Designing an antibody Fv against a putative 2'-deoxynucleoside 5'-phosphate N-hydrolase 1

How does a binder cover a surface where acids, bases and amides lie among hydrophobic side chains? Burying nonpolar groups is generally favorable, but polar groups stripped of water need new partners. This is the problem posed by a patch of helix, strand and loop on our target, a metazoan putative 2'-deoxynucleoside 5'-phosphate N-hydrolase 1.

Target sequence: MRWAIAGQNMSQSGRQDVAIYQQIVTCLKSYGTVLTEHVAFPELELVEKNLNDAEILERDMQWLSKAQVVVAEVTQPSLGVGFEIARAITLNKPVLCLFRPSSGQRLSALIRGSANNRSFFVGNYEQRDDFEKFIQDFMGYCSQKRTV

Starting Fv: VH: QVQLVQSGAEVKKPGASVKVSCKASGYTFTSYRIHWVRQAPGQGLEWMGTISRNSKWANYAQKFQGRVSMTRDTSTSTVYMELSSLRYEDTAVYYCAREERRYNIKPLSYTFRGLLYWGQGTLVTVSS VL: QSVLTQPASVSGSPGQSITISCTGTSSDVGNLIYASWYQQHPGKAPKLMIYEVSKRPSGVSSRFSGSKSGNTASLTISGLQAEDEADYYCFSIAGTDVYVFGGGTKLTVL

All structures and binding outcomes here are predictions, with no measurements behind them. HC and LC mark the binder's heavy and light chains, and residues without either label belong to the target. Numbering runs sequentially along each chain and follows no antibody scheme. Each variant is compared with its parent sequence, the best design so far.

At the start, HC Leu108 and HC Tyr110 form backbone hydrogen bonds with the target strand at Asn124. HC arginines pair with Asp129 and Asp130, and both chains hydrogen-bond to Gln127.

1. LC Y34D, in CDR-L1, is predicted to be deleterious. The tyrosine rests against Ser102 and Glu126, whereas the variant cannot be placed reliably on the target. Losing the ring and bringing an acid near Glu126 are plausible causes. The parent sequence stays.

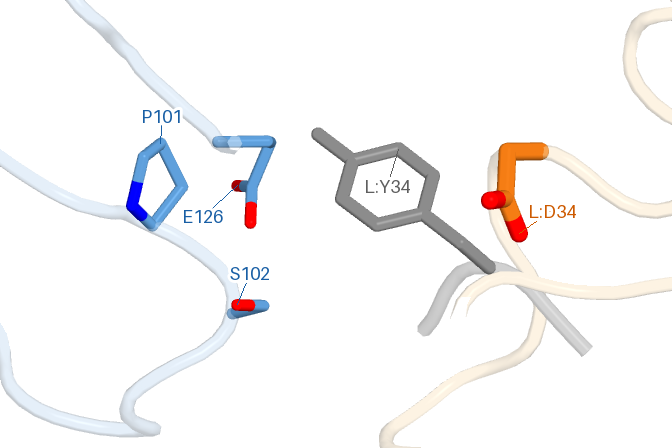
LC Y34D, with the old side chain in gray, the new one in orange, and target Pro101, Ser102 and Glu126 in blue. Only one of the repeated predictions is pictured each time, with dashes for its possible hydrogen bonds; the text goes by what most predictions agree on, which may be fewer bonds.

2. With HC S109T, in CDR-H3, computed binding goes down. The serine lies against Asn124, between the two residues that pair with the target strand. No dependable complex emerges for threonine, so crowding by its extra methyl group is only a conjecture. Serine is retained.

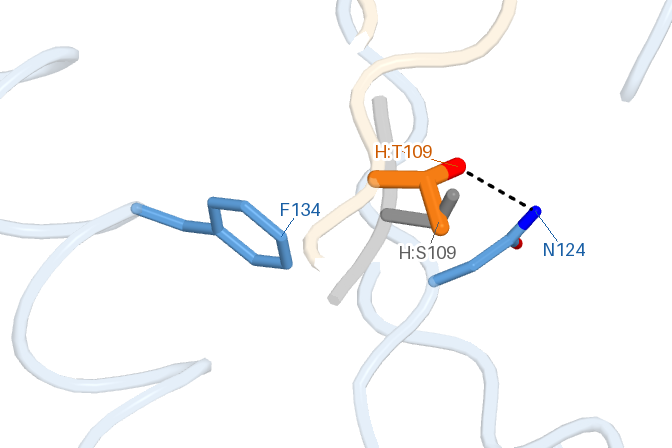
HC S109T beside target Asn124 and Phe134.

3. The combination of HC R33K, HC R53N and LC Y99R is predicted to be neutral. In CDR-H1, HC Lys33 preserves the hydrogen bond to Gln127 and the salt bridge to Asp129, and in CDR-L3, LC Arg99 still bonds to Gln127. HC Asn53, in CDR-H2, gives up a salt bridge to Asp129, while HC Trp57 gains packing against Glu132. That bridge appears dispensable in this setting. None of the mutations is kept.

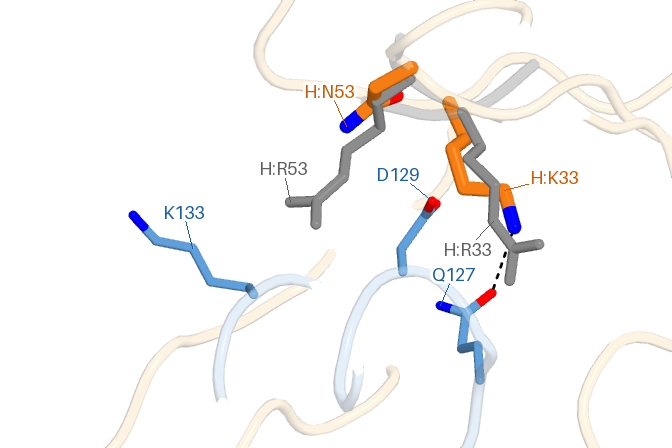
HC R33K and HC R53N with target Gln127, Asp129 and Lys133.

4. HC R101K, in CDR-H3, leaves computed binding about level. Arginine bridges to Asp129 and Asp130, but lysine finds no lasting partner. Two LC contacts also lapse, while HC Tyr103 meets Phe134 and HC Arg53 adds a backbone hydrogen bond with Asp129, perhaps in compensation. The parent sequence stands.

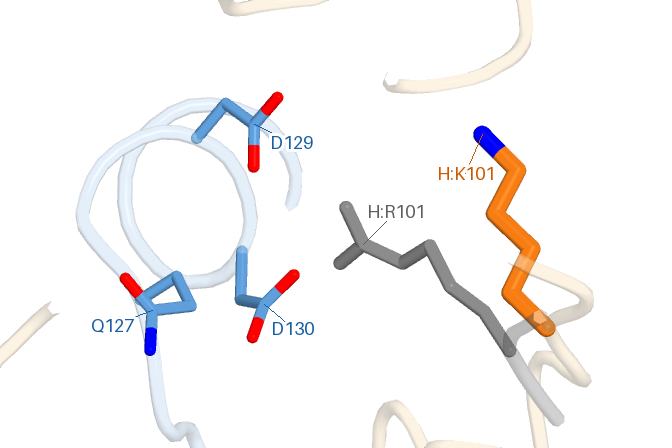
HC R101K near target Gln127, Asp129 and Asp130.

5. With LC T96H, in CDR-L3, the modelled interface improves. Threonine touches Ile20, Gln127 and Arg128. Histidine trades Arg128 for Gln16 and hydrogen-bonds to Gln23 and the Glu126 backbone. Its longer reach toward the helix bearing Ile20 probably outweighs the loss of the salt bridge between HC Arg101 and Asp129. This variant becomes the parent sequence.

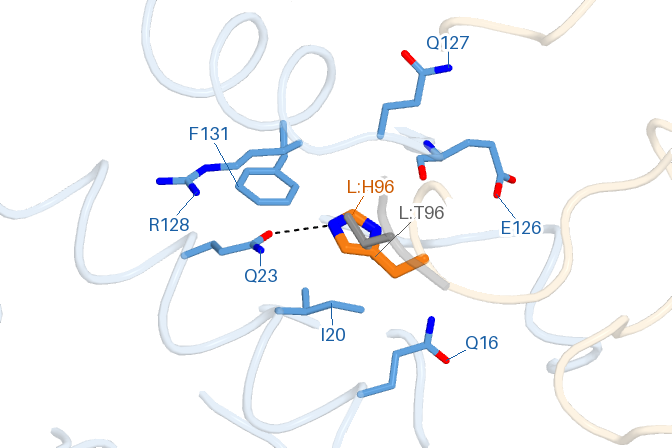
LC T96H among target Gln16, Ile20, Gln23, Glu126, Gln127 and Arg128.

6. A variant carrying HC R33P, HC R101S and LC Y34R is less likely to bind, by the model. Both HC arginines surrender hydrogen bonds to Gln127, and HC Ser101 cannot keep the bridge to Asp130. LC Arg34 exchanges ring packing for a salt bridge with Glu126. New polar contacts elsewhere, including HC Arg53 with Asp130, do not make up the difference. Depriving Gln127 of partners may matter, but the mutations cannot be judged separately, and all are dropped.

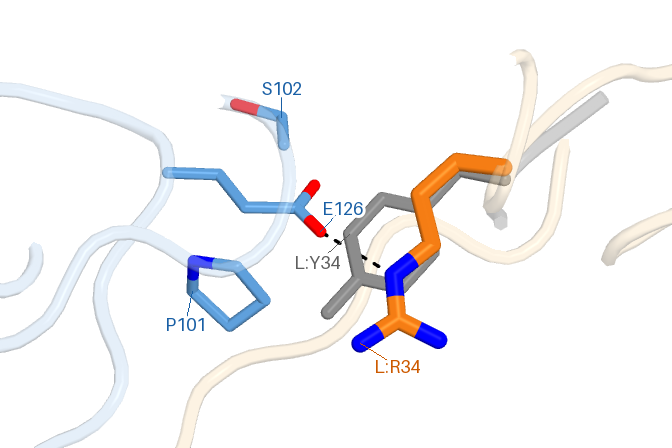
LC Y34R with target Pro101, Ser102 and Glu126.

7. Together, HC R33Y, HC E99Q and HC P107T are predicted to be beneficial. HC Tyr33 loses arginine's hydrogen bond to Gln127 but lies against Gln127 and Asp129, bonding to the latter's backbone and side chain. HC Gln99 keeps its bond to Gln127 while removing a negative charge near an acidic surface. Where proline only grazes Asn124, HC Thr107 makes a backbone hydrogen bond, and HC Ser109 now bonds to Asn124 too. Any of these changes could contribute, and all three mutations enter the parent sequence.

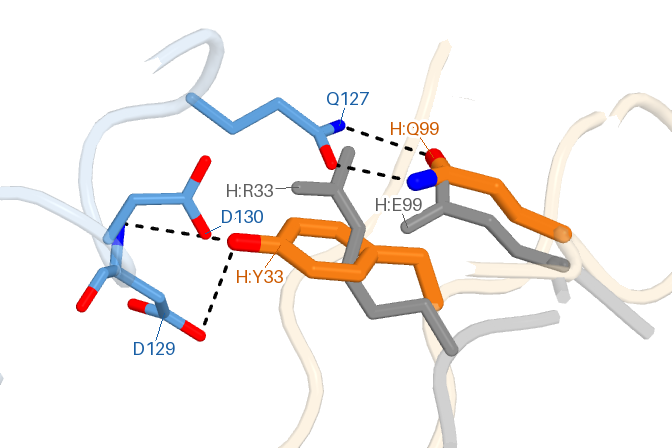
HC R33Y and HC E99Q facing target Gln127, Asp129 and Asp130.

8. With HC Y33R, HC S109T and LC N31G, the modelled interface deteriorates sharply. In the parent sequence, HC Tyr33 bonds to Asp129, HC Ser109 to Asn124, and LC Asn31 to the backbone of Pro101 and Ser102. The variant has no trustworthy bound structure, so its contacts are unknown. HC S109T is a suspect, having been deleterious alone, but it need not explain the whole loss. The set is discarded.

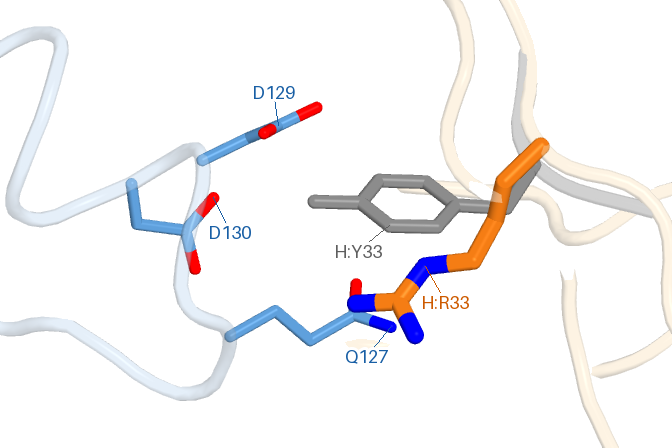
HC Y33R, with the variant superimposed on the earlier design's pose, near target Gln127, Asp129 and Asp130.

9. LC H96L makes computed binding go up. Leucine gives up histidine's hydrogen bond to Gln23 and its contact with Arg128, keeps Ile20, Gln127 and Phe131, and adds Tyr125. With an aliphatic side chain and two aromatic rings around it, this position seems to reward nonpolar bulk more than a hydrogen bond. Leucine is carried forward.

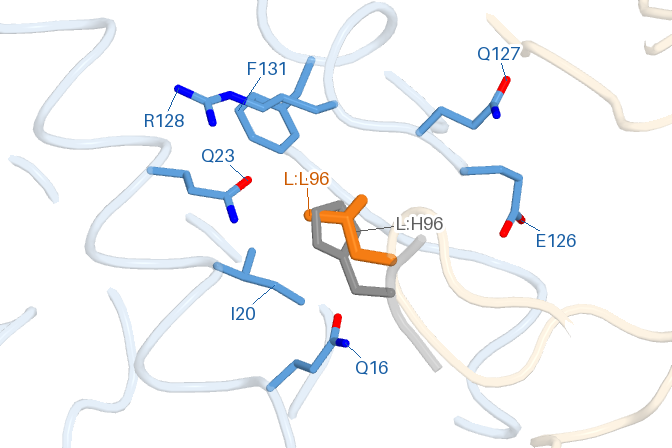
LC H96L amid target Ile20, Gln23, Gln127, Arg128 and Phe131.

10. Adding HC R53I, HC R101K and HC R102G yields a variant that is more likely to bind, by the model. HC Ile53 abandons the salt bridge to Asp129, which gains a hydrogen bond from HC Ser52. HC Lys101 retains the bridge to Asp130 and also bonds to Gln127. The same lysine has no stable partner in variant 4, so context evidently matters. Neither residue at HC position 102 engages the target consistently, and the contacts explain the gain only partly. The parent sequence takes all three mutations.

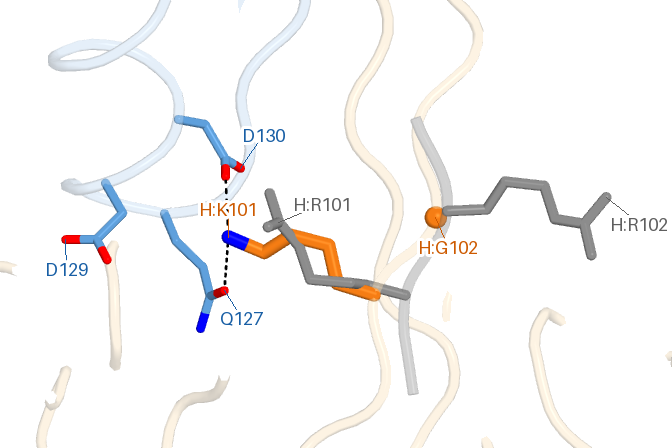
HC R101K and HC R102G with target Gln127, Asp129 and Asp130.

11. HC Y33W is predicted to be neutral. Tryptophan covers Gln127 and Asp129 as tyrosine does, with the hydrogen bond shifting from the Asp129 backbone to its side chain. HC Tyr110 loses contact with Lys133. The larger ring seems to offer nothing extra, and tyrosine stays.

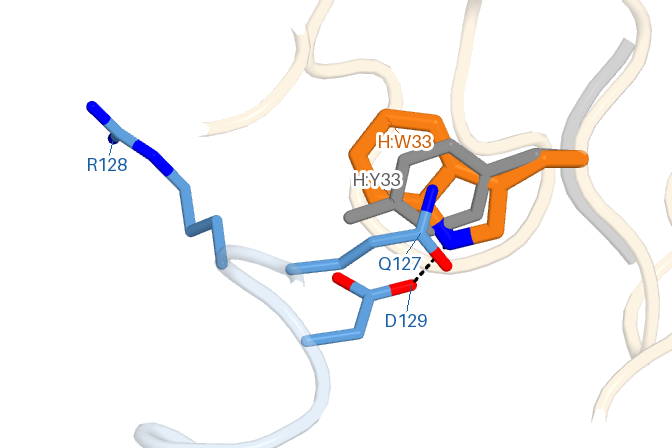
HC Y33W against target Gln127, Arg128 and Asp129.

12. After LC L96M, computed binding is essentially unchanged. Methionine keeps all of leucine's partners and reaches Arg100, while LC Asn31 loses its backbone bond with Ser102. The result fits a patch that accepts more than one sizeable hydrophobic side chain. Leucine remains.

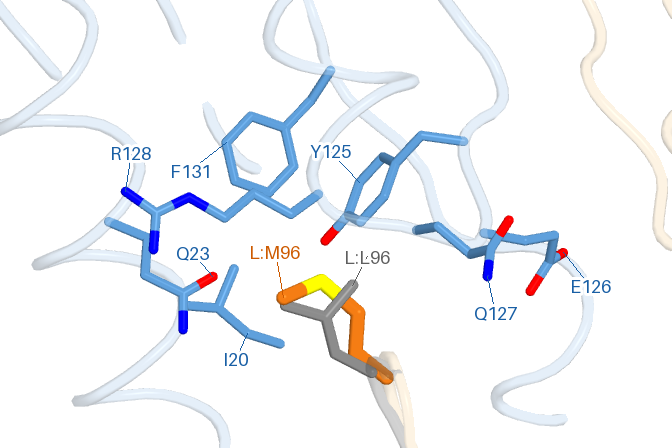
LC L96M among target Ile20, Tyr125, Gln127 and Phe131.

13. When HC Y33W is combined with LC Y34V and LC Y99A, the modelled interface deteriorates. Tryptophan makes the same contacts as in variant 11. LC Val34 no longer reaches Ser102 or Glu126, LC Ala99 cannot bond to Gln127, and LC Asn31 loses its bonds to Pro101 and Ser102. Since HC Y33W alone is neutral, the cost probably comes from removing one or both LC tyrosines. The parent sequence is kept.

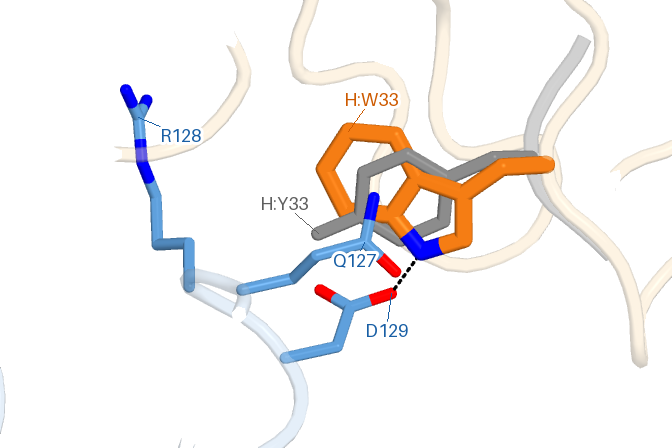
HC Y33W shown with target Gln127, Arg128 and Asp129.

14. LC I93L, in CDR-L3, leaves the Fv about as likely to bind, by the model. Both isomers rest against Glu126, so branching appears to matter little here. The contact between HC Tyr110 and Lys133 disappears without evident cost. Isoleucine is retained.

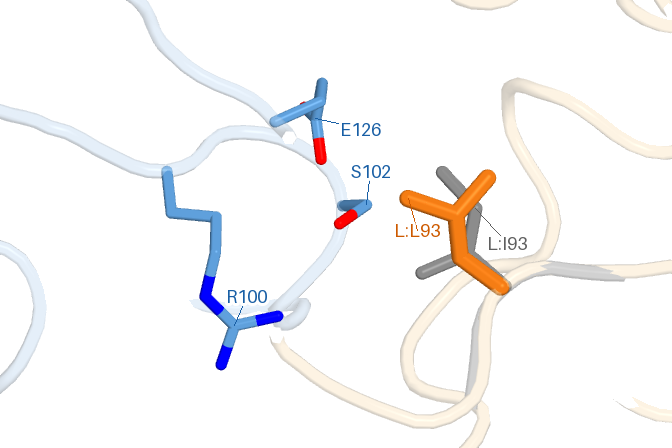
LC I93L near target Arg100, Ser102 and Glu126.

15. With HC Y33L, computed binding holds steady. Leucine only brushes Gln127 and Asp129 and lacks tyrosine's hydrogen bond. Meanwhile HC Ser55 bonds to Glu132 and LC Asp97 forms a salt bridge with Arg128, possibly offsetting the loss. An aromatic ring thus seems optional here, a reason not to credit tyrosine alone for variant 7. The mutation is not adopted.

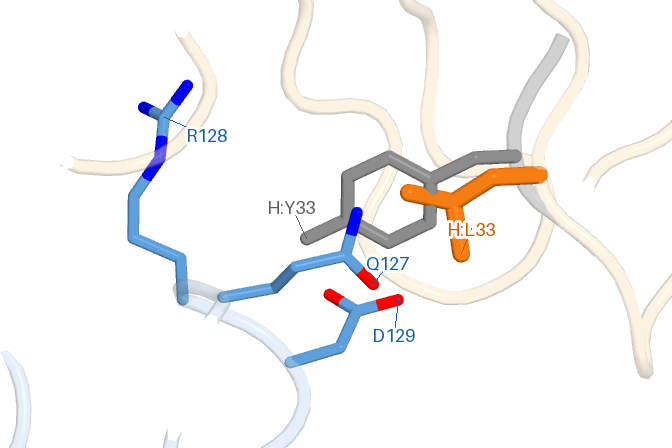
HC Y33L beside target Gln127, Arg128 and Asp129.

16. LC A94Q, in CDR-L3, is predicted to be neutral. Alanine and glutamine both make only glancing contact with Gln16, suggesting a peripheral position. Elsewhere, LC Ile93 gains contact with Ser102, while LC Asn31 loses its backbone bond to that residue and HC Tyr110 leaves Lys133. Alanine stays.

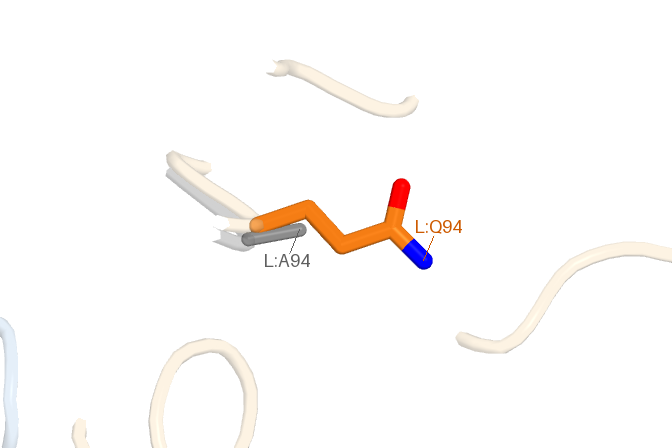
LC A94Q, with no target residue near enough to be drawn.

The best design is variant 10, whose modelled interface is confidently predicted and far better than the starting one. It carries HC R33Y, R53I, E99Q, R101K, R102G and P107T, together with LC T96L.

Final Fv: VH: QVQLVQSGAEVKKPGASVKVSCKASGYTFTSYYIHWVRQAPGQGLEWMGTISINSKWANYAQKFQGRVSMTRDTSTSTVYMELSSLRYEDTAVYYCARQEKGYNIKTLSYTFRGLLYWGQGTLVTVSS VL: QSVLTQPASVSGSPGQSITISCTGTSSDVGNLIYASWYQQHPGKAPKLMIYEVSKRPSGVSSRFSGSKSGNTASLTISGLQAEDEADYYCFSIAGLDVYVFGGGTKLTVL

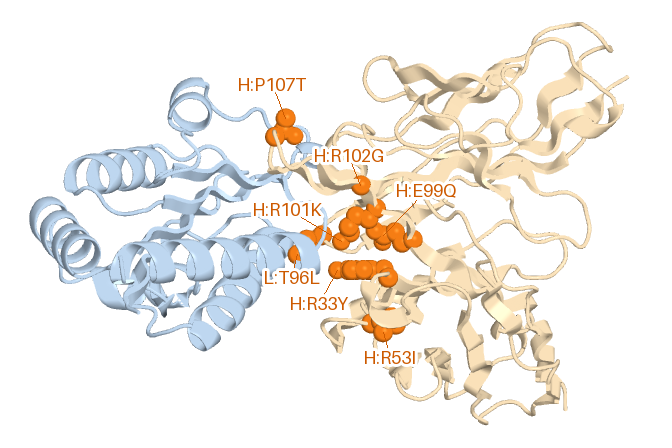
The whole final complex, with the target in pale blue, the binder in pale orange and side chains that differ from the start as orange spheres.

What does this target want from a binder? The predictions most clearly favor a sizeable hydrophobic side chain at LC position 96, leucine or methionine, against Ile20, Tyr125 and Phe131. The favored design also lays HC residues 107 to 110 along the strand at Asn124, with HC Leu108 and HC Tyr110 covering Phe134, while LC Asn31 and LC Tyr34 hold the region around Ser102.

At the polar center, the predictions favor hydrogen-bonding partners for Gln127, supplied by HC Gln99, HC Lys101 and LC Tyr99. The acidic patch does not appear to need a cluster of arginines: HC Lys101 pairs with Asp130, and uncharged HC Tyr33, HC Ser52 and HC Ser55 serve Asp129, although this arrangement arises from grouped mutations. HC position 33 also tolerates tryptophan or leucine, and LC position 93 accepts leucine.

The predictions argue against threonine at HC position 109 and aspartate at LC position 34. More tentatively, they favor leaving LC Tyr34 alone, since computed binding goes down in every variant that replaces it, and they disfavor combinations that strip hydrogen bonds from Gln127 along with that ring.